Client: The target is ureidoglycolate hydrolase from Chytriomycetaceae: MMELRPLTGASFAAFGSVIQIPEPAKDASSVAVYSANQATATKYSPISILASHYPTANSGMPVMPVMSLFVCVPRKLVRKNGKQRFELSIMERHPYTTQSFIPMGLSASNSDTAYIVIVAPSLPLNTAGEDEKPDMSRARAFLAKGNQGVTYGAGVWHSPMVVLGKVSVTFAVLMWVNGVAKDECTEVEVVTEEVEINKFQANL

The starting minibinder is: MMKSLAEMNEAELREEFRQYLAYARRGARRALRGLLSGKISGRLYRDFMRYLRTRRRTYRIEIARARRRAA

In silico complex, binder last:
Amino acid sequence: MMELRPLTGASFAAFGSVIQIPEPAKDASSVAVYSANQATATKYSPISILASHYPTANSGMPVMPVMSLFVCVPRKLVRKNGKQRFELSIMERHPYTTQSFIPMGLSASNSDTAYIVIVAPSLPLNTAGEDEKPDMSRARAFLAKGNQGVTYGAGVWHSPMVVLGKVSVTFAVLMWVNGVAKDECTEVEVVTEEVEINKFQANL
Amino acid sequence: MMKSLAEMNEAELREEFRQYLAYARRGARRALRGLLSGKISGRLYRDFMRYLRTRRRTYRIEIARARRRAA
């Protein structure tokens, strides 16, 4: 049973970065703040480092950054003993690229458009050195606000975005591609994991 | 934030191992229910049970190593 945690830069640091205005106690030392555009904007940089690590020999094709839109529908929840749970059965990773998800049109205060980010570290002891698998015993689930996006580090195991509430969420999604499907994404089935949603429901 | 097991001292490893054992017990029951209900395949079930055994052995090895470093 995974418990929901608030999405913060510090709590997510093992998996990547949170795209947000930095929290003073946790992110201030790594992010420079600038006055920009003749004092009409404030720039916070760097918020995320985006990178490609594709081996050139695999495709011979140029590696290109691609922006996509993901329209994610609200996910079904199951009720058990008066508690709502999300059931997870698939994890994926992008071995050679960071991947950013930036929600569009969400309010920080509107919990009807909140979403869950689920991540796991890789198992360190695949002695065959072949396909790594997610270490689901150390999986983490984070409740994201509408003013937060994420950048997954290259190779970080994550679930599809879990949209809560009653309306779809559109994400701007950025990753590098090389045109070789097996290089771009690895997907594995996992034994069903459960995420308890009761803290989120209590806040609705 | 998320240290590897090799980076942990004995106290940290014992706490992680306690949490892992609780996960593994619940996970084994969940996997068996999934198998019997047809939600998961026999291959996925066997692979998961192997993962649980292998991970338990890894914790025991890393705890022993941490003890030797502290001695």
């Amino acid at each position: 049973m995974m418990e929901l945690r608030p999405l913060t830069g510090a709590s997510f640091a093992a998996f990547g970065s949170v795209i947000q205005i930095p929290e003073p106690a946790k992110d201030a030392s790594s992010v420079a703040v600038y006055s920009a555009n003749q004092a009409t904007a404030t720039k916070y940089s760097p918020i995320s480092i985006l990178a490609s690590h594709y081996p050139t020999a695999n495709s011979g094709m140029p590696v290109m950054p691609v922006m996509s839109l993901f329209v994610c529908v609200p996910r079904k929840l199951v009720r058990k003993n008066g508690k709502q749970r999300f059931e997870l059965s698939i994890m994926e990773r992008h071995p050679y690229t960071t991947q950013s998800f930036i929600p569009m049109g969400l309010s920080a205060s509107n919990s009807d458009t909140a979403y869950i980010v689920i991540v796991a570290p890789s198992l360190p002891l695949n002695t065959a050195g072949e396909d790594e698998k997610p270490d689901m015993s150390r999986a983490r689930a984070f409740l994201a606000k509408g003013n937060q996006g994420v950048t997954y580090g290259a190779g970080v195991w994550h679930s599809p975005m879990v949209v809560l509430g009653k309306v779809s969420v559109t994400f701007a999604v950025l990753m590098w591609v090389n045109g070789v499907a097996k290089d771009e994404c690895t997907e594995v089935e996992v034994v069903t994991e459960e995420v308890e949603i009761n803290k989120f429901q209590a806040n609705l | 934030m998320m240290k590897s097991l090799a980076e942990m001292n004995e106290a940290e490893l014992r706490e992680e191992f306690r949490q892992y054992l609780a996960y593994a017990r619940r996970g084994a029951r969940r996997a068996l229910r999934g198998l019997l209900s047809g939600k998961i395949s026999g291959r996925l079930y066997r692979d998961f049970m192997r993962y649980l055994r292998t991970r338990r052995r890894t914790y025991r090895i890393e705890i022993a190593r941490a003890r030797r470093r502290a001695a």

Consultant: All structures and effects on binding here are a model's predictions, plausible but unmeasured.

Client: The first trial changes the binder's tyrosine 23 to histidine, lysine 39 to leucine and leucine 44 to aspartate. What happens?

Consultant: This is predicted to destabilize the complex greatly, so the starting design remains the parent, our best so far. Tyr23, on the first helix, lies against the target's Met136 and Ser137 and hydrogen-bonds to its Glu193. Leu44, on the second helix, covers target residues Glu189, Val190 and Val191, while loop residue Lys39 is peripheral. The variant cannot be placed reliably, but aspartate beside a glutamate and two valines seems a poor match.

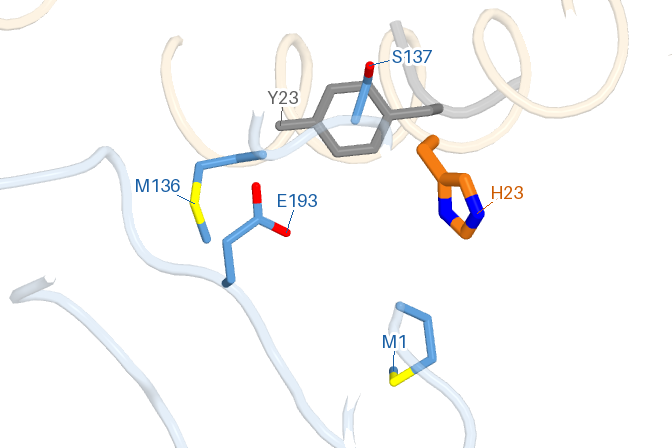
Tyrosine 23 to histidine, overlaid on the parent's pose near the target's Met136, Ser137 and Glu193, with old side chains gray, new ones orange and target residues blue. The close-ups each come from a single predicted structure, whose polar contacts are dashed; the text follows the consensus of the predictions, so the two can differ.

Client: What about methionine 8 to glutamine with arginine 26 to aspartate?

Consultant: Strong destabilization is predicted, and the pose becomes uncertain. Loop residue Met8 only grazes the target's Arg138, and first-helix Arg26 its Met1, so the contacts don't explain it.

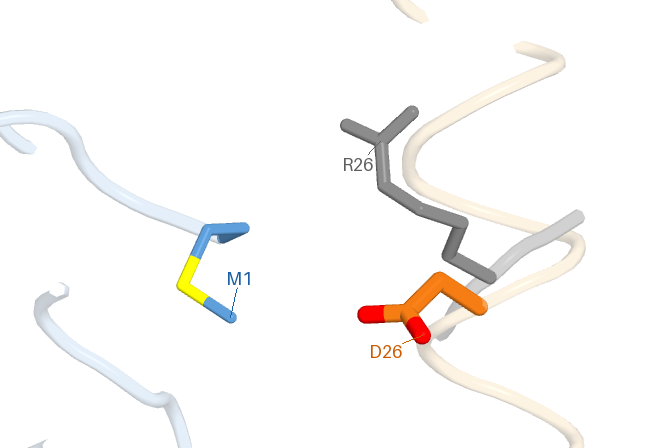
Arginine 26 to aspartate, with the target's Met1.

Client: And methionine 2 to alanine with arginine 26 to phenylalanine?

Consultant: The pair is predicted to destabilize the complex. Met2, in the binder's opening loop, nestles among the target's Phe15, Pro121, Arg138 and Arg140. Alanine probably leaves that site underfilled, though the pose is unreliable and losing Arg26 may contribute.

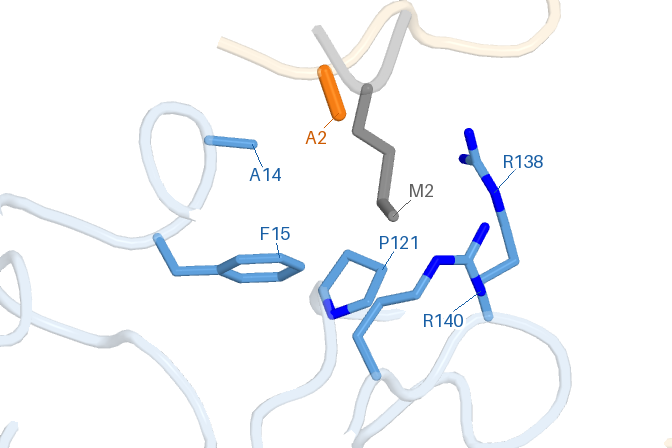
Methionine 2 to alanine, overlaid on the parent's pose near the target's Phe15, Pro121, Arg138 and Arg140.

Client: Methionine 2 to lysine, glutamate 16 to tyrosine and tyrosine 23 to isoleucine?

Consultant: They are predicted to destabilize it severely, leaving no dependable pose. Lysine would bring positive charge toward two target arginines, first-helix Glu16 gives up its salt bridge to the target's Arg138, and isoleucine cannot supply Tyr23's hydrogen bond. Any of these could matter.

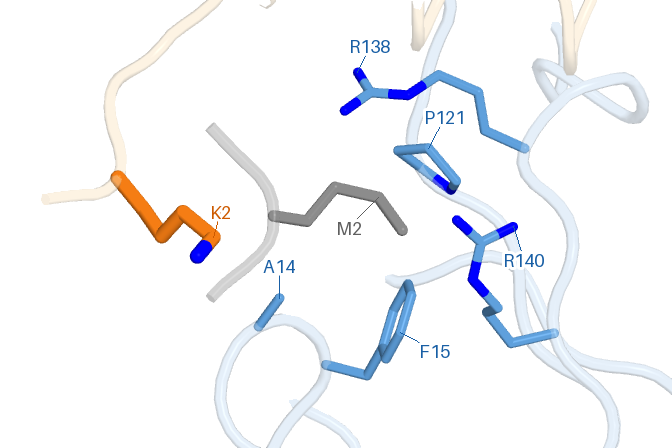
Methionine 2 to lysine, overlaid on the parent's pose near the target's Phe15, Arg138 and Arg140.

Client: Tyrosine 23 to arginine, leucine 44 to isoleucine and phenylalanine 48 to methionine?

Consultant: Again the complex is predicted to be far less stable, with its arrangement unresolved. Second-helix Phe48 shares the target's Val191 with Leu44. Both replacements there stay hydrophobic, so shape may matter, or losing the Tyr23 ring may dominate.

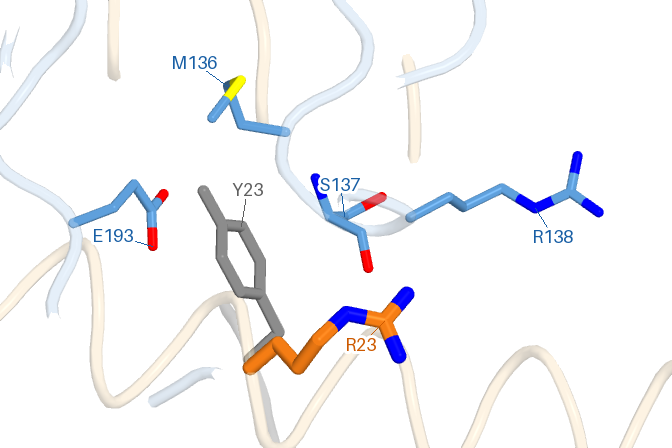
Tyrosine 23 to arginine, overlaid on the parent's pose near the target's Met136, Ser137 and Glu193.

Client: Suppose the opening loop takes methionine 1 to tyrosine, methionine 2 to tryptophan and lysine 3 to tyrosine.

Consultant: That is predicted to destabilize the complex. Tyr1 settles against the target's Ala14, and Tyr3 contacts and hydrogen-bonds to its Arg138, previously held by Lys3's backbone. But Trp2, perhaps too bulky, leaves the methionine's site and merely brushes the target's Ser122. The binder's Tyr51 also loses its hydrogen bond to the backbone of the target's Ser137.

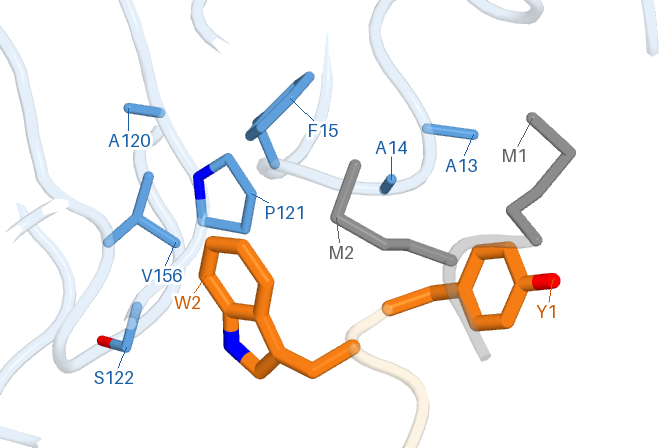
Methionine 2 to tryptophan and methionine 1 to tyrosine near the target's Ala14, Phe15 and Ser122, with the parent overlaid on the new pose.

Client: Leucine 44 to histidine and aspartate 47 to phenylalanine, on the second helix?

Consultant: A large loss of stability is predicted, with no trustworthy placement. Asp47 hardly reaches the target's Lys133, so I suspect the more polar histidine beside its valines, though the replacements cannot be separated.

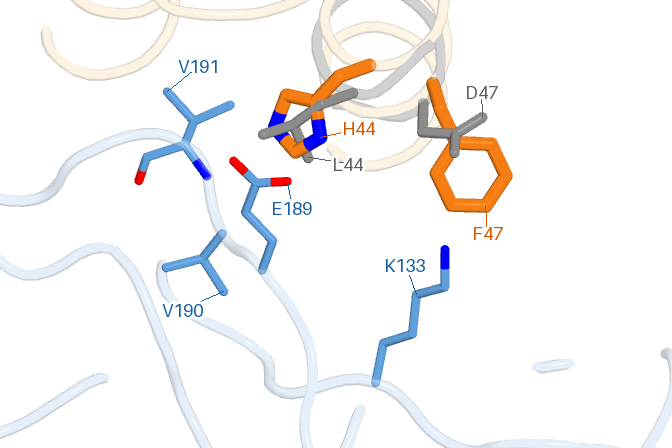
Leucine 44 to histidine and aspartate 47 to phenylalanine, overlaid on the parent's pose near the target's Lys133, Val190 and Val191.

Client: Arginine 26 to glutamine alone?

Consultant: By itself, it is predicted to destabilize the complex sharply and leaves the pose in doubt. Arg26's faint contact with the target's Met1 cannot explain this, but its loss could account for the earlier outcomes involving this position.

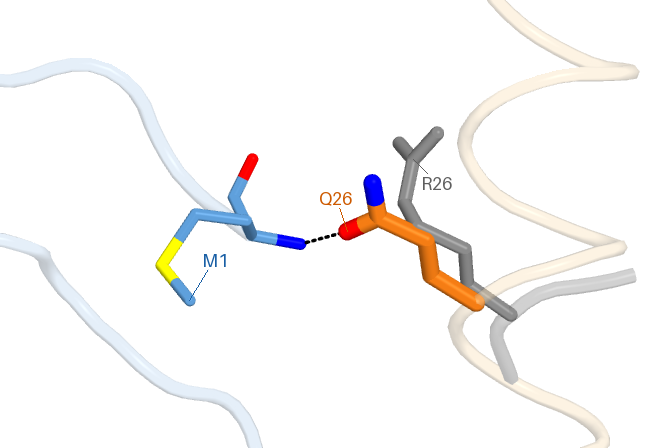
Arginine 26 to glutamine, with the target's Met1.

Client: Methionine 2 to phenylalanine with arginine 55 to methionine?

Consultant: Together they are predicted to destabilize the complex, so the parent stays. Phe2 keeps the methionine's contacts and adds the target's Ala14. On the second helix, Met55 retains the target's Leu123, gains Pro124 and removes a like charge near Arg138, but sacrifices a salt bridge to Asp135. That trade may be unfavorable in this setting.

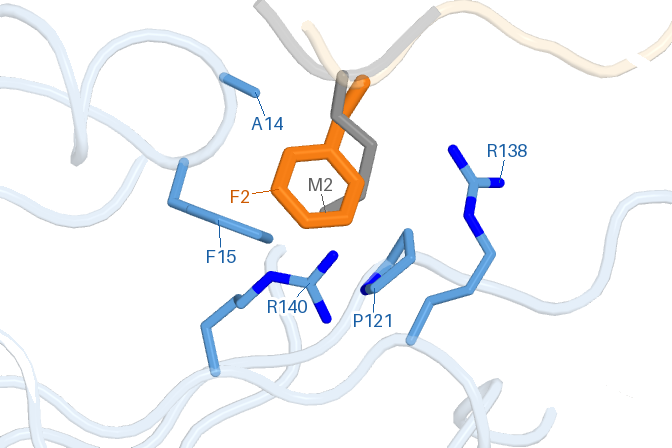
Methionine 2 to phenylalanine, with the target's Ala14, Phe15, Pro121, Arg138 and Arg140.

Client: Methionine 2 to phenylalanine with tyrosine 20 to phenylalanine?

Consultant: This pair is predicted to stabilize the complex and becomes the parent. Phe2 again reaches the target's Ala14, and its flat, nonpolar ring plausibly suits Phe15 and Pro121 there. First-helix Phe20 rests against the target's Ser137 as tyrosine did, with no hydrogen bond to lose. Neither replacement earns the credit alone.

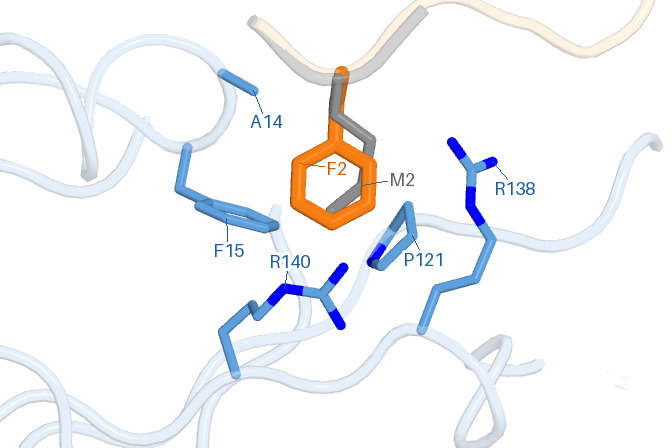
Methionine 2 to phenylalanine, among the target's Ala14, Phe15, Pro121, Arg138 and Arg140.

Client: Phenylalanine 48 to tyrosine?

Consultant: Stabilization is predicted, and Tyr48 joins the parent. Either ring leans on the target's Val191, and the hydroxyl finds no new partner, so the contacts leave the gain unexplained.

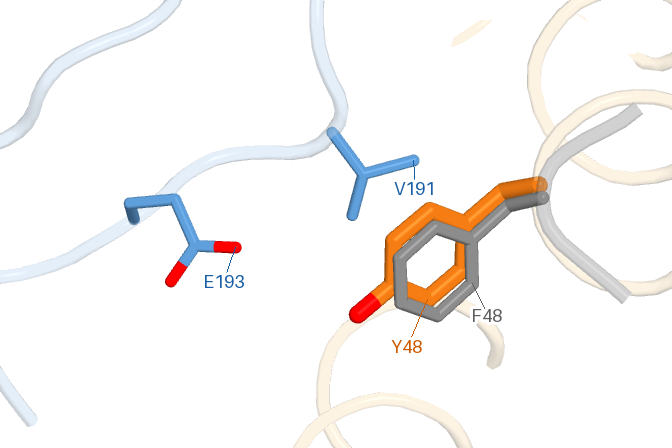
Phenylalanine 48 to tyrosine, with the target's Val191 and Glu193.

Client: Tyrosine 48 back to phenylalanine, arginine 55 to methionine and threonine 58 to phenylalanine?

Consultant: These are predicted to stabilize the complex greatly, and all pass into the parent. Thr58, on the second helix, had no lasting contact, whereas Phe58 covers the target's Pro124 and Leu125. Met55 trades the target's Leu123 and Asp135 for Pro124, and Phe48 keeps its Val191. The binder's Thr54 and Leu5 now reach the target's Leu125 and Arg138, respectively. The enlarged nonpolar patch may repay the lost salt bridge, which would explain why Met55 fares differently here.

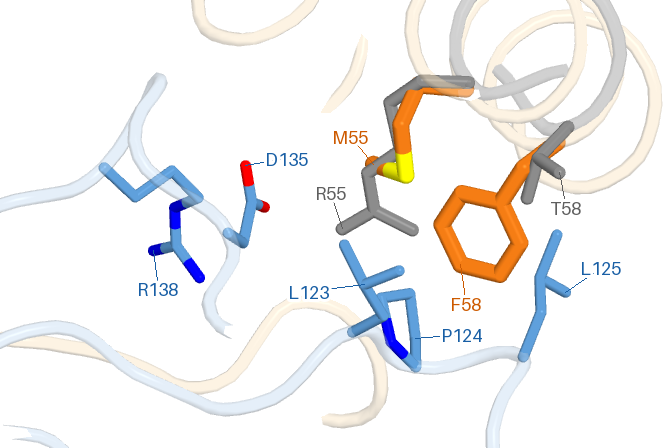
Arginine 55 to methionine and threonine 58 to phenylalanine, with the target's Leu123, Pro124, Leu125 and Asp135.

Client: Phenylalanine 2 to tyrosine and phenylalanine 20 to isoleucine?

Consultant: The prediction is a much less stable complex with an unsettled pose. A hydroxyl might crowd Phe2's site, or branched isoleucine might fit the target's Ser137 less well than a ring.

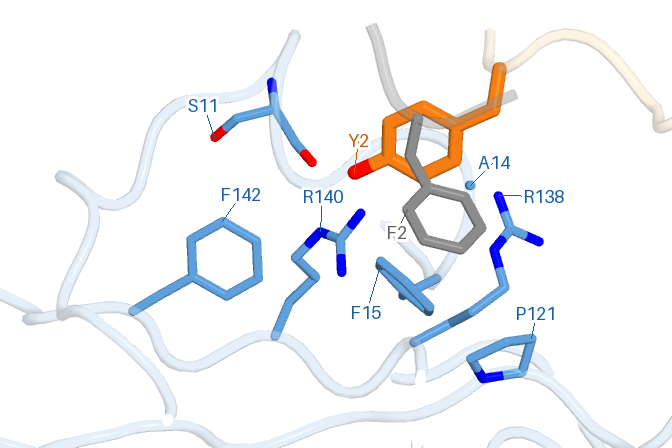
Phenylalanine 2 to tyrosine, overlaid on the parent's pose near the target's Ala14, Phe15 and Pro121.

Client: Phenylalanine 58 to leucine?

Consultant: It is predicted to destabilize the complex substantially. Leucine keeps the target's Pro124 but misses Leu125, and the binder's Leu5 loses the target's Arg138. Being hydrophobic is apparently not enough, and the ring's reach seems to matter.

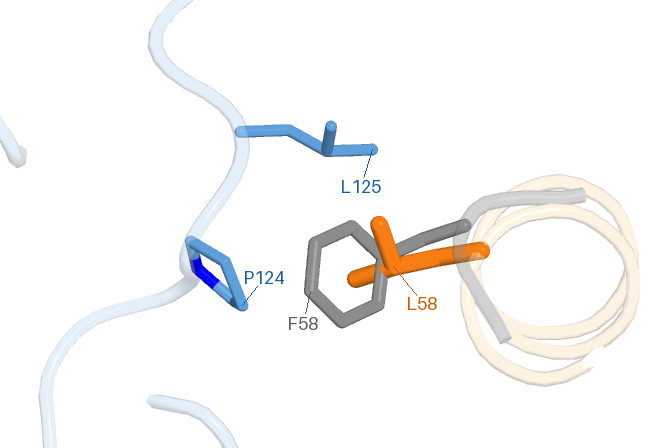
Phenylalanine 58 to leucine, with the target's Pro124 and Leu125.

Client: Leucine 5 to valine, glutamate 16 to histidine and leucine 44 to glutamine?

Consultant: Heavy destabilization is predicted, without a clear pose. Loop residue Leu5 and Glu16 both engage the target's Arg138, and these replacements shorten one and remove the other's negative charge. Glutamine also puts a polar group by the target's valines. The blame cannot be divided.

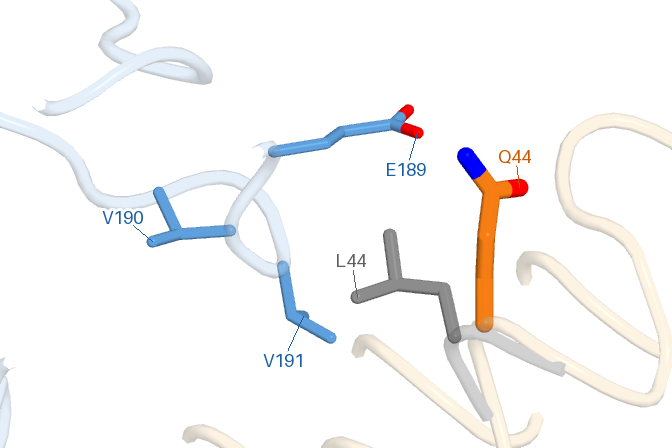
Leucine 44 to glutamine, overlaid on the parent's pose near the target's Glu189, Val190 and Val191.

Client: Leucine 44 to serine, phenylalanine 58 to glutamate and tyrosine 59 to valine?

Consultant: This set is predicted to destabilize the complex markedly, and its placement is uncertain. Second-helix Tyr59 only skims the target's Arg138, so the likelier cause is swapping two nonpolar anchors for polar side chains.

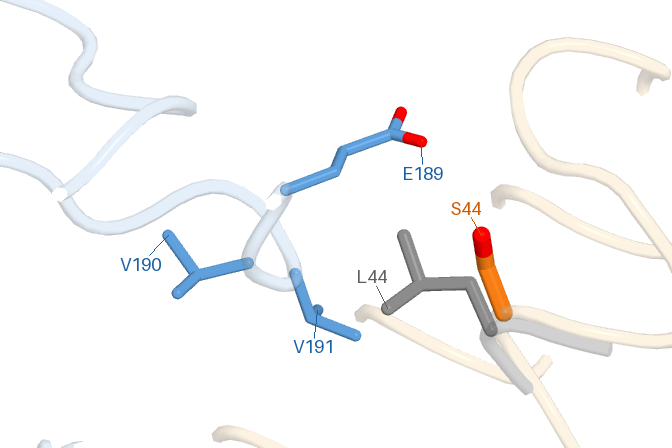
Leucine 44 to serine, overlaid on the parent's pose near the target's Glu189, Val190 and Val191.

Client: Arginine 30 to tyrosine?

Consultant: The complex is predicted to be strongly destabilized. First-helix Arg30 hydrogen-bonds to the backbone of the target's Thr192 and forms a salt bridge with its Glu193. Tyrosine does neither, only grazing Val191 and Thr192, and the binder's Tyr23 loses Glu193 too. The arginine seems to hold this polar network together.

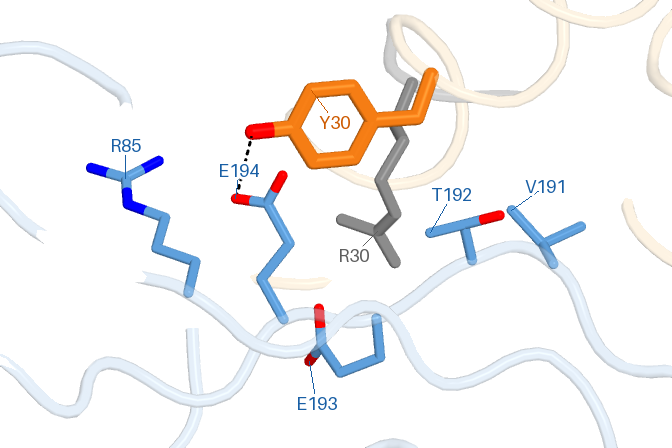
Arginine 30 to tyrosine, with the target's Val191, Thr192 and Glu193.

Client: Which design is best overall?

Consultant: The one carrying Phe2, Phe20, Met55 and Phe58, predicted to form a far more stable complex than the start, with a confidently modelled interface: MFKSLAEMNEAELREEFRQFLAYARRGARRALRGLLSGKISGRLYRDFMRYLRTMRRFYRIEIARARRRAA

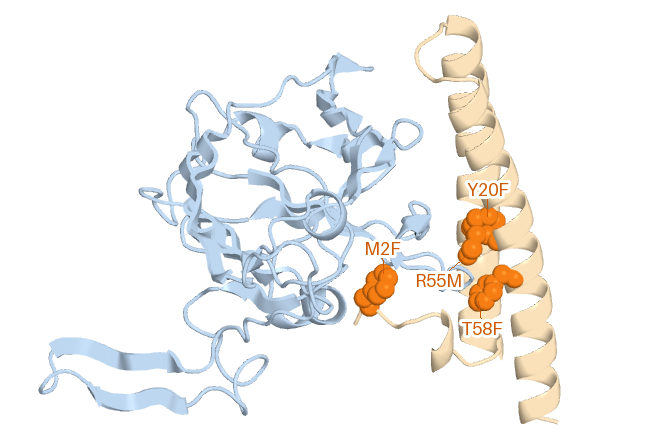
The final complex, with the target pale blue, the binder pale orange and side chains that differ from the start as orange spheres.

Client: So what does this target want from a binder?

Consultant: The predictions favor nonpolar anchors: phenylalanine at binder position 2 by the target's Phe15 and Pro121, phenylalanine at 58 over its Pro124 and Leu125 with Met55 alongside, and Leu44 plus an aromatic ring at 48 on its Val191. The best design also sets Phe20 against the target's Ser137.

They favor keeping the polar links too: binder Arg30 and Tyr23 to the target's Glu193, Glu16 to its Arg138, and Tyr51 to its Asp135 and Ser137. They argue most directly against leucine at 58, tyrosine at 30 and glutamine at 26, despite Arg26's scant contact. Polar residues at 44 and small, charged or oversized ones at 2 also look unfavorable, though that evidence comes only from combined replacements.